User: The target is ferrous iron transport protein A from Clostridia: MRHIEKECTLNRLANGESGVVERIELTGRTKRRLIEMGITPGTQVYVRKRAPLGDPIEIMLRGYTLTIRGEDAMHIHVKGGDR
The starting antibody Fv, with heavy (HC) and light (LC) chains each numbered sequentially, is: VH: EVQLVQSGAEVKKPGASVKVSCKASGYTSDEYQIYWVRQAPGQGLEWIGEILPLLGKTNFNEKFKSRATLTVDTSTSTAYLELSSLRSEDTAVYYCARGDVMEYWGQGTLVTVSS VL: DIQMTQSPSSLSASVGDRVTITCKASQNIFNLLAWFQQKPGKAPKGLIRSAKTLQSGVPSRFSGSGSGTDFTLTISSLQPEDFATYYCQQNANLPLTFGQGTKVEIK

Backbone model:
């Protein structure tokens, strides 16, 4: 396996880091809302910046820019692409 | 291992429509996007759009938005690209792709548009 | 639209050579760049995502570097199966766009 690939949650990525969504460990309406925003398995997500208190988080994915709450991001598992 | 198997080559006249299928085999998740890309003879790759099987939600390159329709039949694990009002410049190999950042691609479907 | 320009358009190389292909974006795409390999008569396959991360099963002789607008794909020791056309792709802005390709041929 690749030595630089990390698995963590989206909220733990630093500004300028990216990962590929592996799974969303939420259910029901919240999970559906995240999927409707385009946060789907296999999608690359890049952390652009975050608000001064660390929440919300601005991310880029599939050509879009979105903001996401840290509370939601902590349930989105990503595997690493770095930077 | 996921494999994407596409329908066979098509020959169409200008103004007609074509519908290309892309069937997933092996275990696959309805939560992964399906991407559509084409390649004109001797040319590079051009993104057409994408669809999420779980919700049927689509996103298009504006160039194709008025003529392209993406659908999925989840019961057969088959995605479809329909392109209408065909012109000679639509002659290309049409690919579907899936996986982590378009990791896996189907074998391609040649669509030839000629008088 | 973000234009992706690859250099060179083609090159000839021998087995064992170090090969370098560049890709330049018309504007900042951060690290949101992927590389694809396409052998003659076949579909493309993913090689690299996020500028540097190898896709599963891709040999370690492939590496990627760069950020912002300038990116490089390197093959450290060219093998017979590496003769193909290579494409970069950006996913920072819609529409998603590819470079025009770099054909790597046997010398």
């Amino acid at each position: 396996m690749r030595h630089i690939e990390k698995e963590c949650t989206l909220n733990r990525l630093a500004n300028g880091e990216s990962g590929v969504v592996e799974r969303i460990e939420l259910t029901g309406r919240t999970k559906r809302r995240l999927i409707e925003m385009g946060i789907t398995p296999g999608t690359q997500v890049y952390v652009r910046k975050r608000a001064p208190l660390g929440d919300p988080i601005e991310i880029m994915l599939r050509g879009y820019t979105l903001t996401i709450r840290g509370e939601d991001a902590m349930h989105i598992h990503v595997k690493g692409g770095d930077r | 291992e996921v494999q994407l198997v596409q329908s066979g080559a098509e020959v169409k006249k200008p103004g007609a429509s074509v519908k290309v299928s892309c069937k997933a085999s092996g275990y696959t998740s309805d939560e992964y996007q399906i991407y559509w890309v084409r390649q004109a003879p001797g040319q590079g790759l051009e993104w057409i759009g994408e669809i999420l099987p779980l919700l049927g939600k689509t996103n298009f390159n504006e160039k194709f938005k008025s003529r392209a329709t993406l659908t999925v039949d989840t019961s057969t694990s088959t995605a479809y690209l329909e392109l209408s009002s065909l012109r000679s410049e639509d002659t290309a190999v049409y690919y579907c792709a899936r996986g982590d950042v378009m990791e896996y691609w189907g074998q391609g479907t040649l669509v030839t548009v000629s008088s | 639209d973000i234009q992706m320009t690859q250099s060179p358009s083609s090159l000839s190389a021998s087995v064992g050579d170090r090969v370098t292909i560049t890709c330049k974006a018309s504007q900042n795409i951060f690290n949101l760049l992927a590389w694809f390999q396409q052998k003659p008569g076949k579909a493309p396959k993913g090689l690299i995502r996020s500028a540097k991360t190898l896709q599963s099963g891709v040999p370690s002789r492939f590496s990627g570097s760069g950020s912002g607008t300038d990116f490089t794909l390197t093959i450290s020791s060219l093998q017979p199966e590496d003769f193909a056309t290579y494409y970069c792709q950006q996913n920072a802005n819609l529409p998603l766009t590819f470079g025009q390709g770099t054909k790597v041929e046997i010398k």
All structures and outcomes here are computed, not measured in experiments.

What happens with LC K52S and LC Q55E?

Advisor: LC Lys52 only grazes target Arg83, and LC Gln55 has no lasting contact. The pair is predicted to be severely damaging. The variant cannot be placed reliably on the target, which such sparse contacts do not explain. The starting design remains the reference.

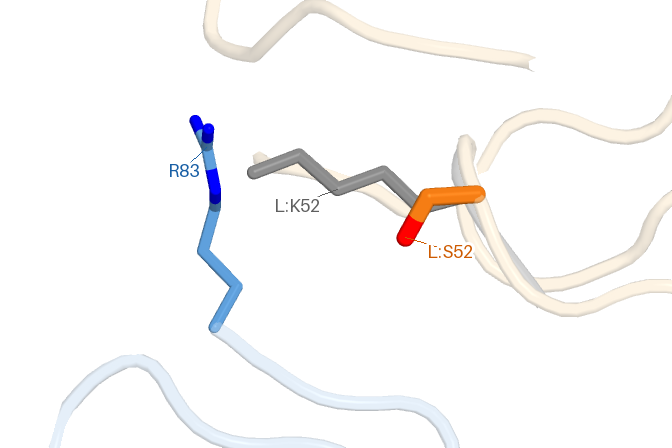
LC K52S near target Arg83, overlaid on the reference pose, with the old side chain gray, the new one orange and target residues blue. Throughout, dashed lines are the polar contacts of just the one model drawn; the text counts only contacts that most of the models share.

User: What about HC E31Q with LC S56A?

Advisor: HC Glu31 forms a salt bridge with target Lys31 and rests against target Pro41, while LC Ser56 makes no consistent contact. The calculation strongly disfavors this variant, and no dependable binding mode emerges. Glutamine lacks the charge for the salt bridge, a plausible cause, though neither substitution is tested alone.

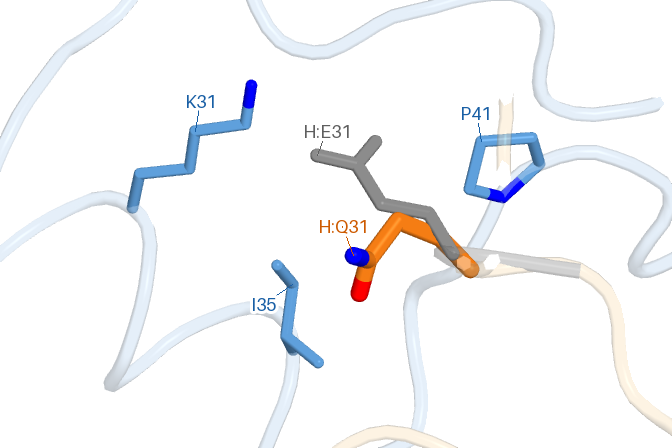
HC E31Q with target Lys31, Ile35 and Pro41.

User: And LC S50T with LC K52E?

Advisor: LC Ser50 hydrogen-bonds to target Ser18 and Gln44, and LC Lys52 brushes target Arg83. These substitutions are predicted to impair binding. Thr50 keeps the bonds to Gln44 but not Ser18, and Glu52 contacts nothing steadily. Threonine's extra methyl may misalign the hydroxyl.

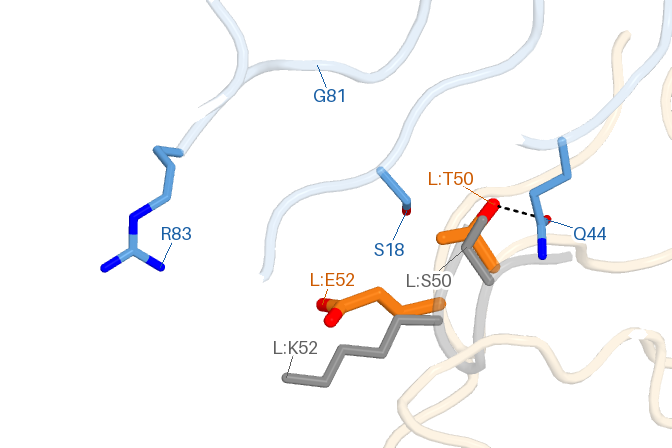
LC S50T and K52E with target Ser18, Gln44, Gly81 and Arg83.

User: How do HC Q33Y and LC L33F fare?

Advisor: HC Gln33 lies against target Arg62, and LC Leu33 does not engage the target. This variant is predicted to improve binding greatly and becomes the reference. Tyr33 touches both Arg62 and target Thr40, although LC Asn91 loses a backbone hydrogen bond to target Gly63. The broad ring probably covers this patch better. Phe33 makes no regular contact but could contribute indirectly.

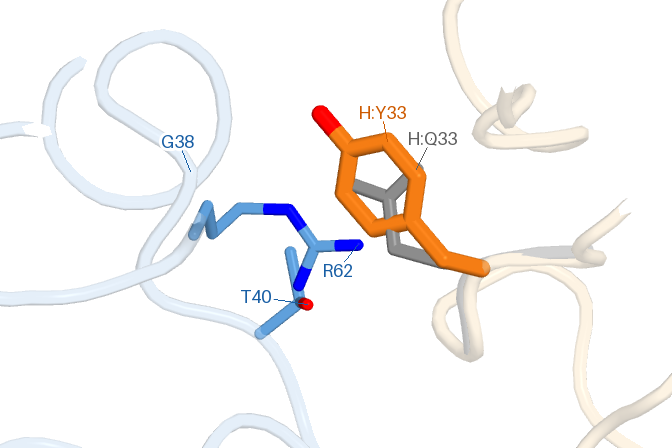
HC Q33Y with target Gly38, Thr40 and Arg62.

User: What do LC F30L and LC R49D do?

Advisor: LC Phe30 sits against target Tyr46, Arg48 and Met60. LC Arg49 forms a salt bridge with target Glu5 and touches target Val20. The pair is strongly disfavored by the calculation. Leu30 no longer reaches Arg48, Asp49 loses the salt bridge, and LC Ser50 releases target Ser18. Both the missing ring and a negative charge near Glu5 could matter.

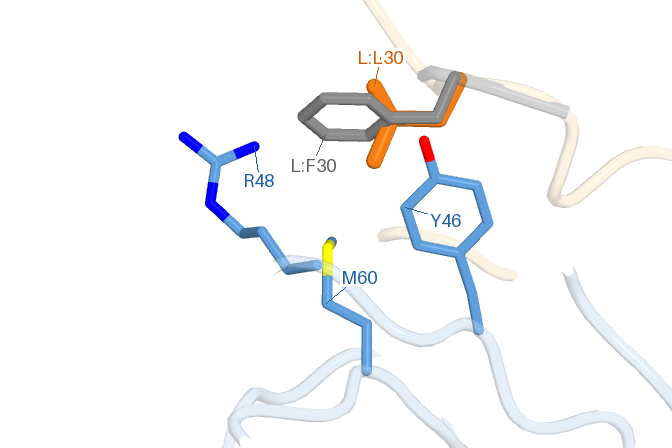
LC F30L with target Tyr46, Arg48 and Met60.

User: What about HC Y33L with LC F33Y?

Advisor: HC Tyr33 covers target Thr40 and Arg62, while LC Phe33 has no stable contact. A large impairment of binding is predicted. Leu33 only skims that patch, the new LC tyrosine grazes target Gln44, and LC Leu32 leaves target Met60. Leucine may be too small to replace the ring.

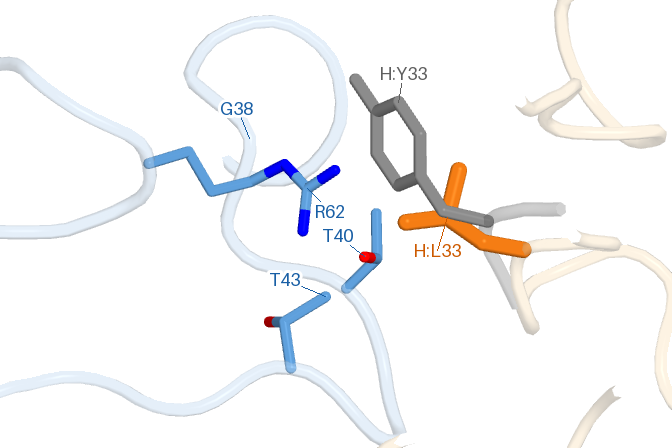
HC Y33L with target Gly38, Thr40, Thr43 and Arg62.

User: And LC L32H with LC A92V?

Advisor: LC Leu32 nestles against target Gln44, Tyr46 and Met60, and LC Ala92 lightly meets target Met60, Gly63 and Tyr64. The combination is predicted to be highly damaging. His32 loses Met60 and LC Ser50 loses target Ser18, although Val92 gains a backbone hydrogen bond to Gly63. Polar histidine may suit the greasy methionine poorly, or valine may shift its loop.

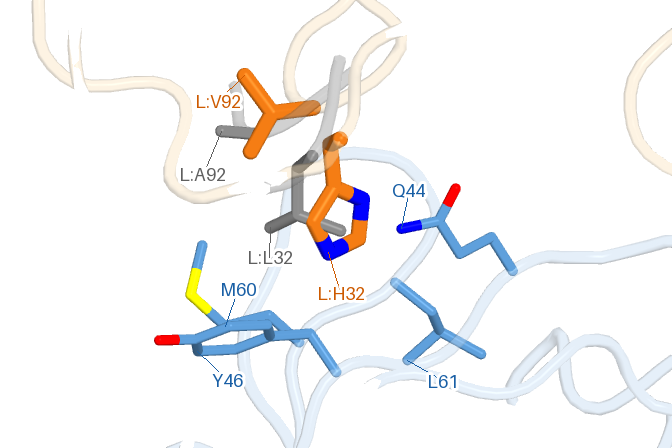
LC L32H and A92V with target Gln44, Tyr46, Met60 and Leu61.

User: What follows from HC Y32Q and LC T53L?

Advisor: HC Tyr32 lies over target Pro41 and Gly42, and LC Thr53 hydrogen-bonds to target Asp82. The calculation disfavors this variant. Gln32 keeps only faint contact, while Leu53 touches target His3, Gly80 and Asp82 without the hydrogen bond. Placing a nonpolar group where a hydroxyl met a carboxylate may be part of the cost.

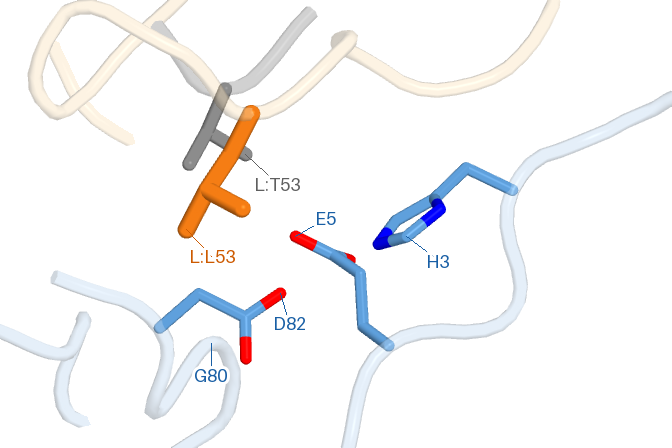
LC T53L with target His3, Glu5, Gly80 and Asp82.

User: How about HC E31D and HC L52F?

Advisor: HC Glu31 pairs with target Lys31 and touches target Pro41, while HC Leu52 meets target Thr40. Binding is predicted to be greatly impaired. Asp31 loses the salt bridge, and Phe52 adds contact with target Ile35 as HC Leu54 loses it. Aspartate is probably too short, and the ring may crowd its neighbor. Both substitutions at HC 31 thus accompany large losses, suggesting that charge and reach matter.

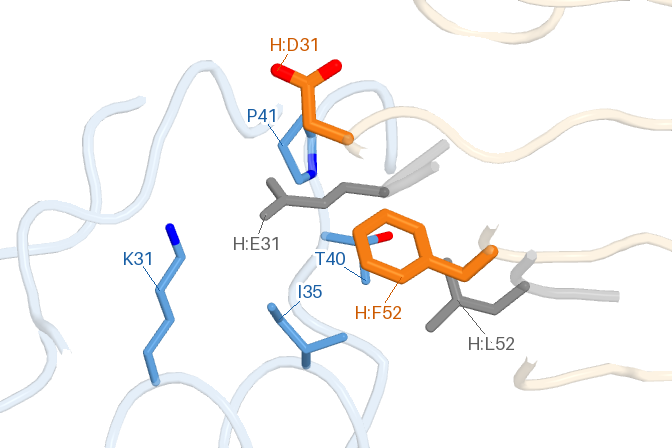
HC E31D and L52F with target Lys31, Ile35, Thr40 and Pro41.

User: What about HC Y32F with HC L55G?

Advisor: HC Tyr32 contacts target Pro41 and Gly42, and HC Leu55 leans on Ile35 and Glu36 in a target helix. The pair is predicted to be damaging. Phe32 preserves the tyrosine's contacts, whereas Gly55 merely brushes target Arg32, which HC Leu54 now touches. Losing leucine's cover of the helix is the likelier cause.

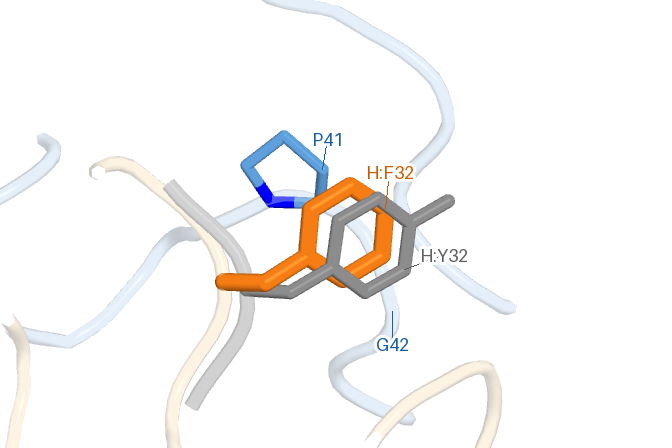
HC Y32F with target Pro41 and Gly42.

User: And HC L54I with LC F33S?

Advisor: HC Leu54 rests on target Ile35, while LC Phe33 stays clear of the target. This variant is disfavored by the calculation. Ile54 hardly reaches Ile35, and Ser33 makes no contact that persists. Isoleucine's earlier branching may fit the helix less well, or removing the ring may loosen the light chain's core.

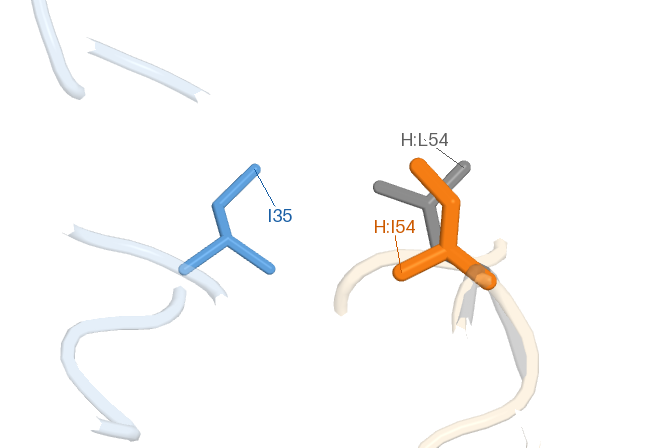
HC L54I with target Ile35.

User: What do HC Y32T and LC R49L do?

Advisor: HC Tyr32 spans target Pro41 and Gly42, and LC Arg49 engages target Glu5 and Val20. The substitutions are predicted to be tolerated, with little net change, so the reference stays. Thr32 retains Pro41, Leu49 skims Val20 and target Gln44, and LC Thr53 gains contact with target Gly80. Neither this ring nor the Glu5 salt bridge appears essential.

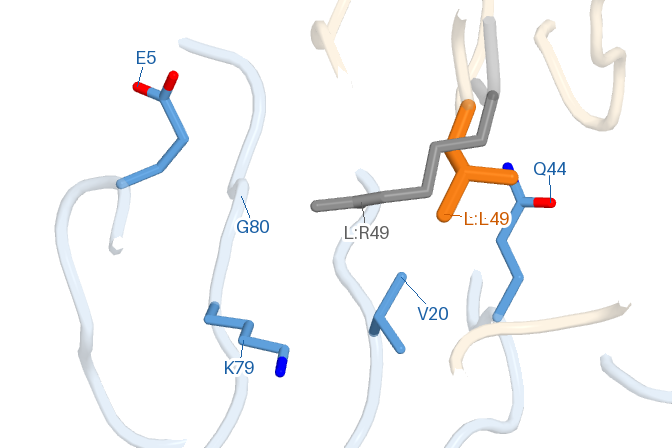
LC R49L with target Glu5, Val20, Gln44, Lys79 and Gly80.

User: What about HC Y33L with HC V101I?

Advisor: HC Tyr33 lies against target Thr40 and Arg62, and HC Val101 makes a backbone hydrogen bond with target Gly42. The pair is predicted to impair binding. Ile101 keeps that bond and adds target Val20 and Gln44, but Leu33 again makes only glancing contact, and LC Leu32 again leaves target Met60. The repeated pattern points toward the missing tyrosine.

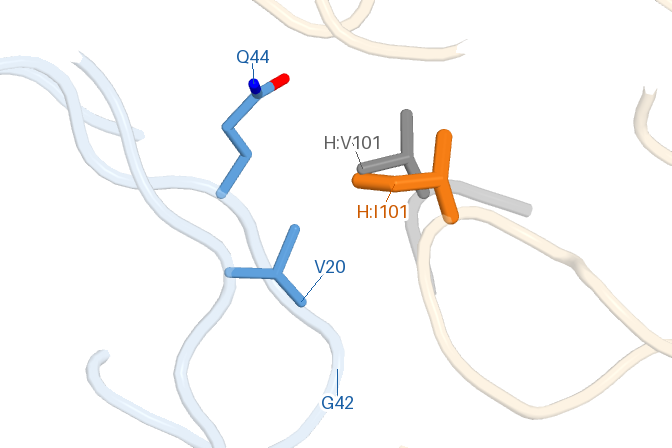
HC V101I with target Val20, Gly42 and Gln44.

User: And HC Y33E with LC A92V?

Advisor: HC Tyr33 covers target Thr40 and Arg62, while LC Ala92 grazes target Met60, Gly63 and Tyr64. The calculation disfavors this heavily. Glu33 forms a salt bridge with Arg62 but loses Thr40, and Val92 again bonds to the Gly63 backbone. Charge pairing may not make up for the ring, though A92V, present in both this and an earlier large loss, is also suspect.

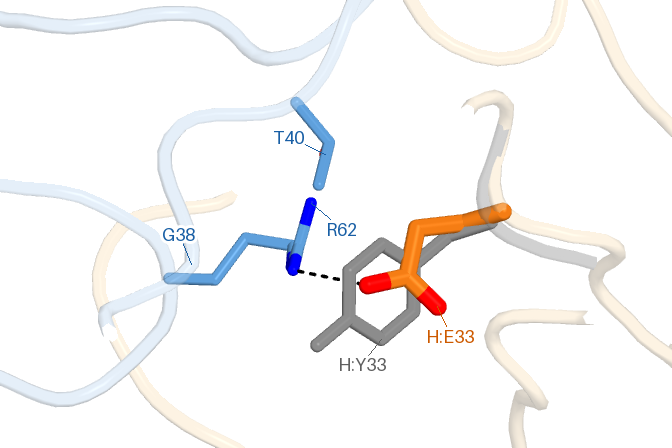
HC Y33E with target Gly38, Thr40 and Arg62.

User: How do HC M102L and LC K52S fare?

Advisor: HC Met102 has no regular target contact, and LC Lys52 just brushes target Arg83. This variant is predicted to be advantageous and becomes the reference. Neither new residue holds a contact, so the interface offers no clear explanation. Leucine might steady the HC CDR3 loop, and serine removes a positive charge near Arg83. This casts suspicion on Q55E in the first variant, although the background differs.

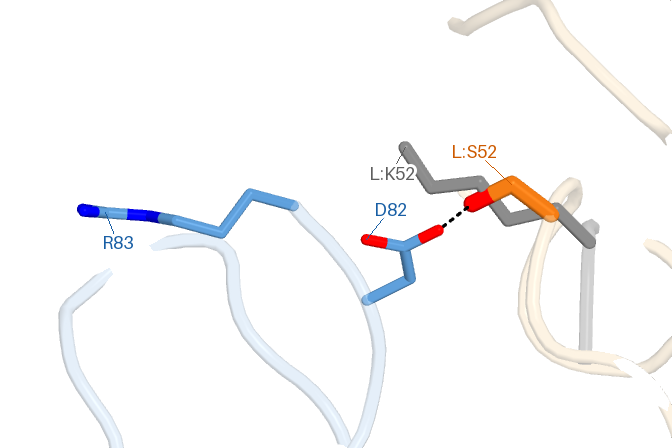
LC K52S with target Asp82 and Arg83.

User: What about LC L32F with LC T53E?

Advisor: In this reference, LC Leu32 touches target Gln44 and Tyr46, and LC Thr53 grazes target Gly81 and Asp82. Impaired binding is predicted. Phe32 also reaches target Met60 and Leu61, and Glu53 skims target Lys79 and Gly80. However, HC Asp100 leaves target Gly42 and Gln44, and HC Glu31 loses a backbone hydrogen bond to target Thr40. The larger ring may tilt the binder, or Asp82 may repel the glutamate.

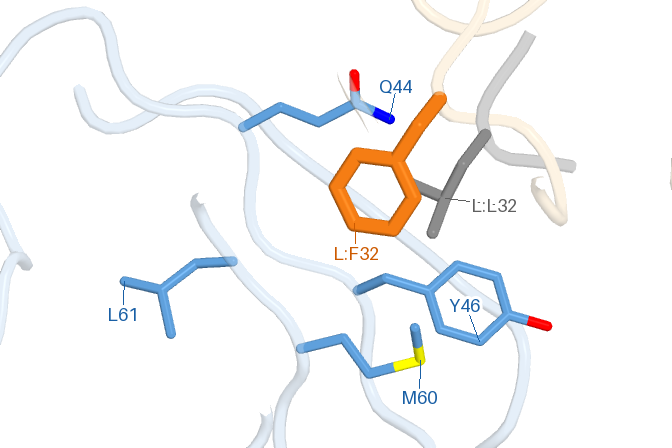
LC L32F with target Gln44, Tyr46, Met60 and Leu61.

User: And HC L55V with LC N91T?

Advisor: HC Leu55 contacts target Ile35 and Glu36, and LC Asn91 hydrogen-bonds to target Gln44. The pair is predicted to be very damaging. Thr91 keeps the bond, but Val55 loses Ile35, while HC Asp100 and LC Arg49 lose target Gly42 and Gly80, respectively. As with glycine, a shorter residue at HC 55 probably leaves the helix poorly covered.

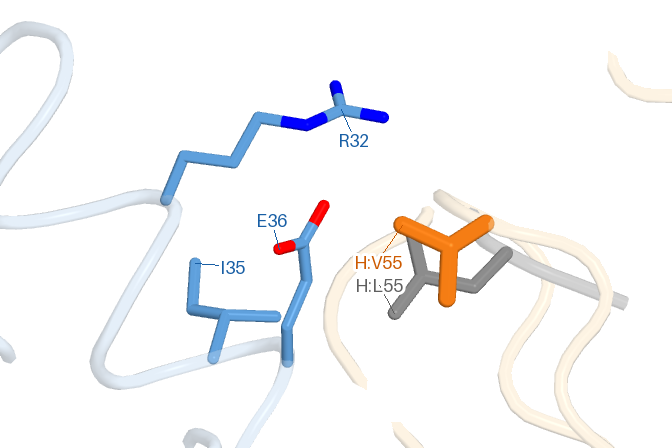
HC L55V with target Arg32, Ile35 and Glu36.

User: What happens with HC E50D and LC S52D?

Advisor: HC Glu50 now only skims target Arg62, and LC Ser52 has no sustained contact. The calculation finds the pair about neutral, and the reference stays. Asp50 loses its faint contact, Asp52 grazes target Arg83, and LC Arg49 gains a hydrogen bond to the backbone of target Lys79. Both positions seem peripheral here. Tolerance of an acid at LC 52 also hints that S50T drove the earlier loss with K52E.

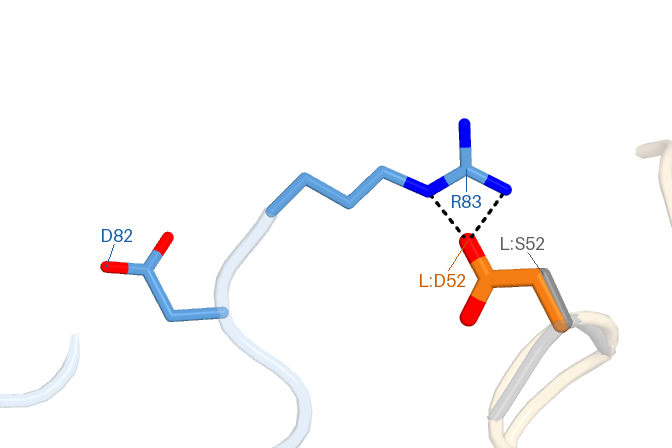
LC S52D with target Asp82 and Arg83.

User: Which design is best overall, and what does this target want?

Advisor: The best design carries HC Q33Y, HC M102L, LC L33F and LC K52S, and is predicted to bind far better than the start, with a confidently modelled interface.

Its sequence is: VH: EVQLVQSGAEVKKPGASVKVSCKASGYTSDEYYIYWVRQAPGQGLEWIGEILPLLGKTNFNEKFKSRATLTVDTSTSTAYLELSSLRSEDTAVYYCARGDVLEYWGQGTLVTVSS VL: DIQMTQSPSSLSASVGDRVTITCKASQNIFNLFAWFQQKPGKAPKGLIRSASTLQSGVPSRFSGSGSGTDFTLTISSLQPEDFATYYCQQNANLPLTFGQGTKVEIK

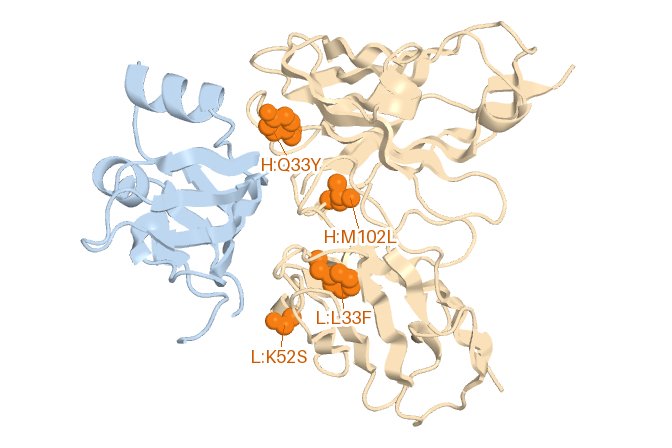
The final complex, with the target pale blue, the binder pale orange and side chains that differ from the start as orange spheres.

Because substitutions come in pairs, preferences at single positions are inferences. On the heavy chain, the predictions favor a long acidic side chain at 31 for target Lys31, tyrosine at 33 against target Arg62, and leucines at 52, 54 and 55 around target Thr40, Ile35 and Glu36. HC Asp100, never varied, binds target Gly42, Gln44 and Arg62 in the final model.

On the light chain, they favor Phe30 and Leu32 on the surface around target Tyr46, with the small polar Ser50 and Asn91 hydrogen-bonding to target Gln44, and Ser50 also to target Ser18. LC Phe33 and HC Leu102 accompany gains without directly holding the target. HC 32, HC 50, LC 49 and LC 52 accept some change.

The predictions argue against shortening or neutralizing HC Glu31, replacing the ring at HC 33, shrinking HC Leu55, and putting valine at LC 92 or an acid at LC 49 or 55. They also disfavor added bulk that gains a local contact while existing ones slip away elsewhere.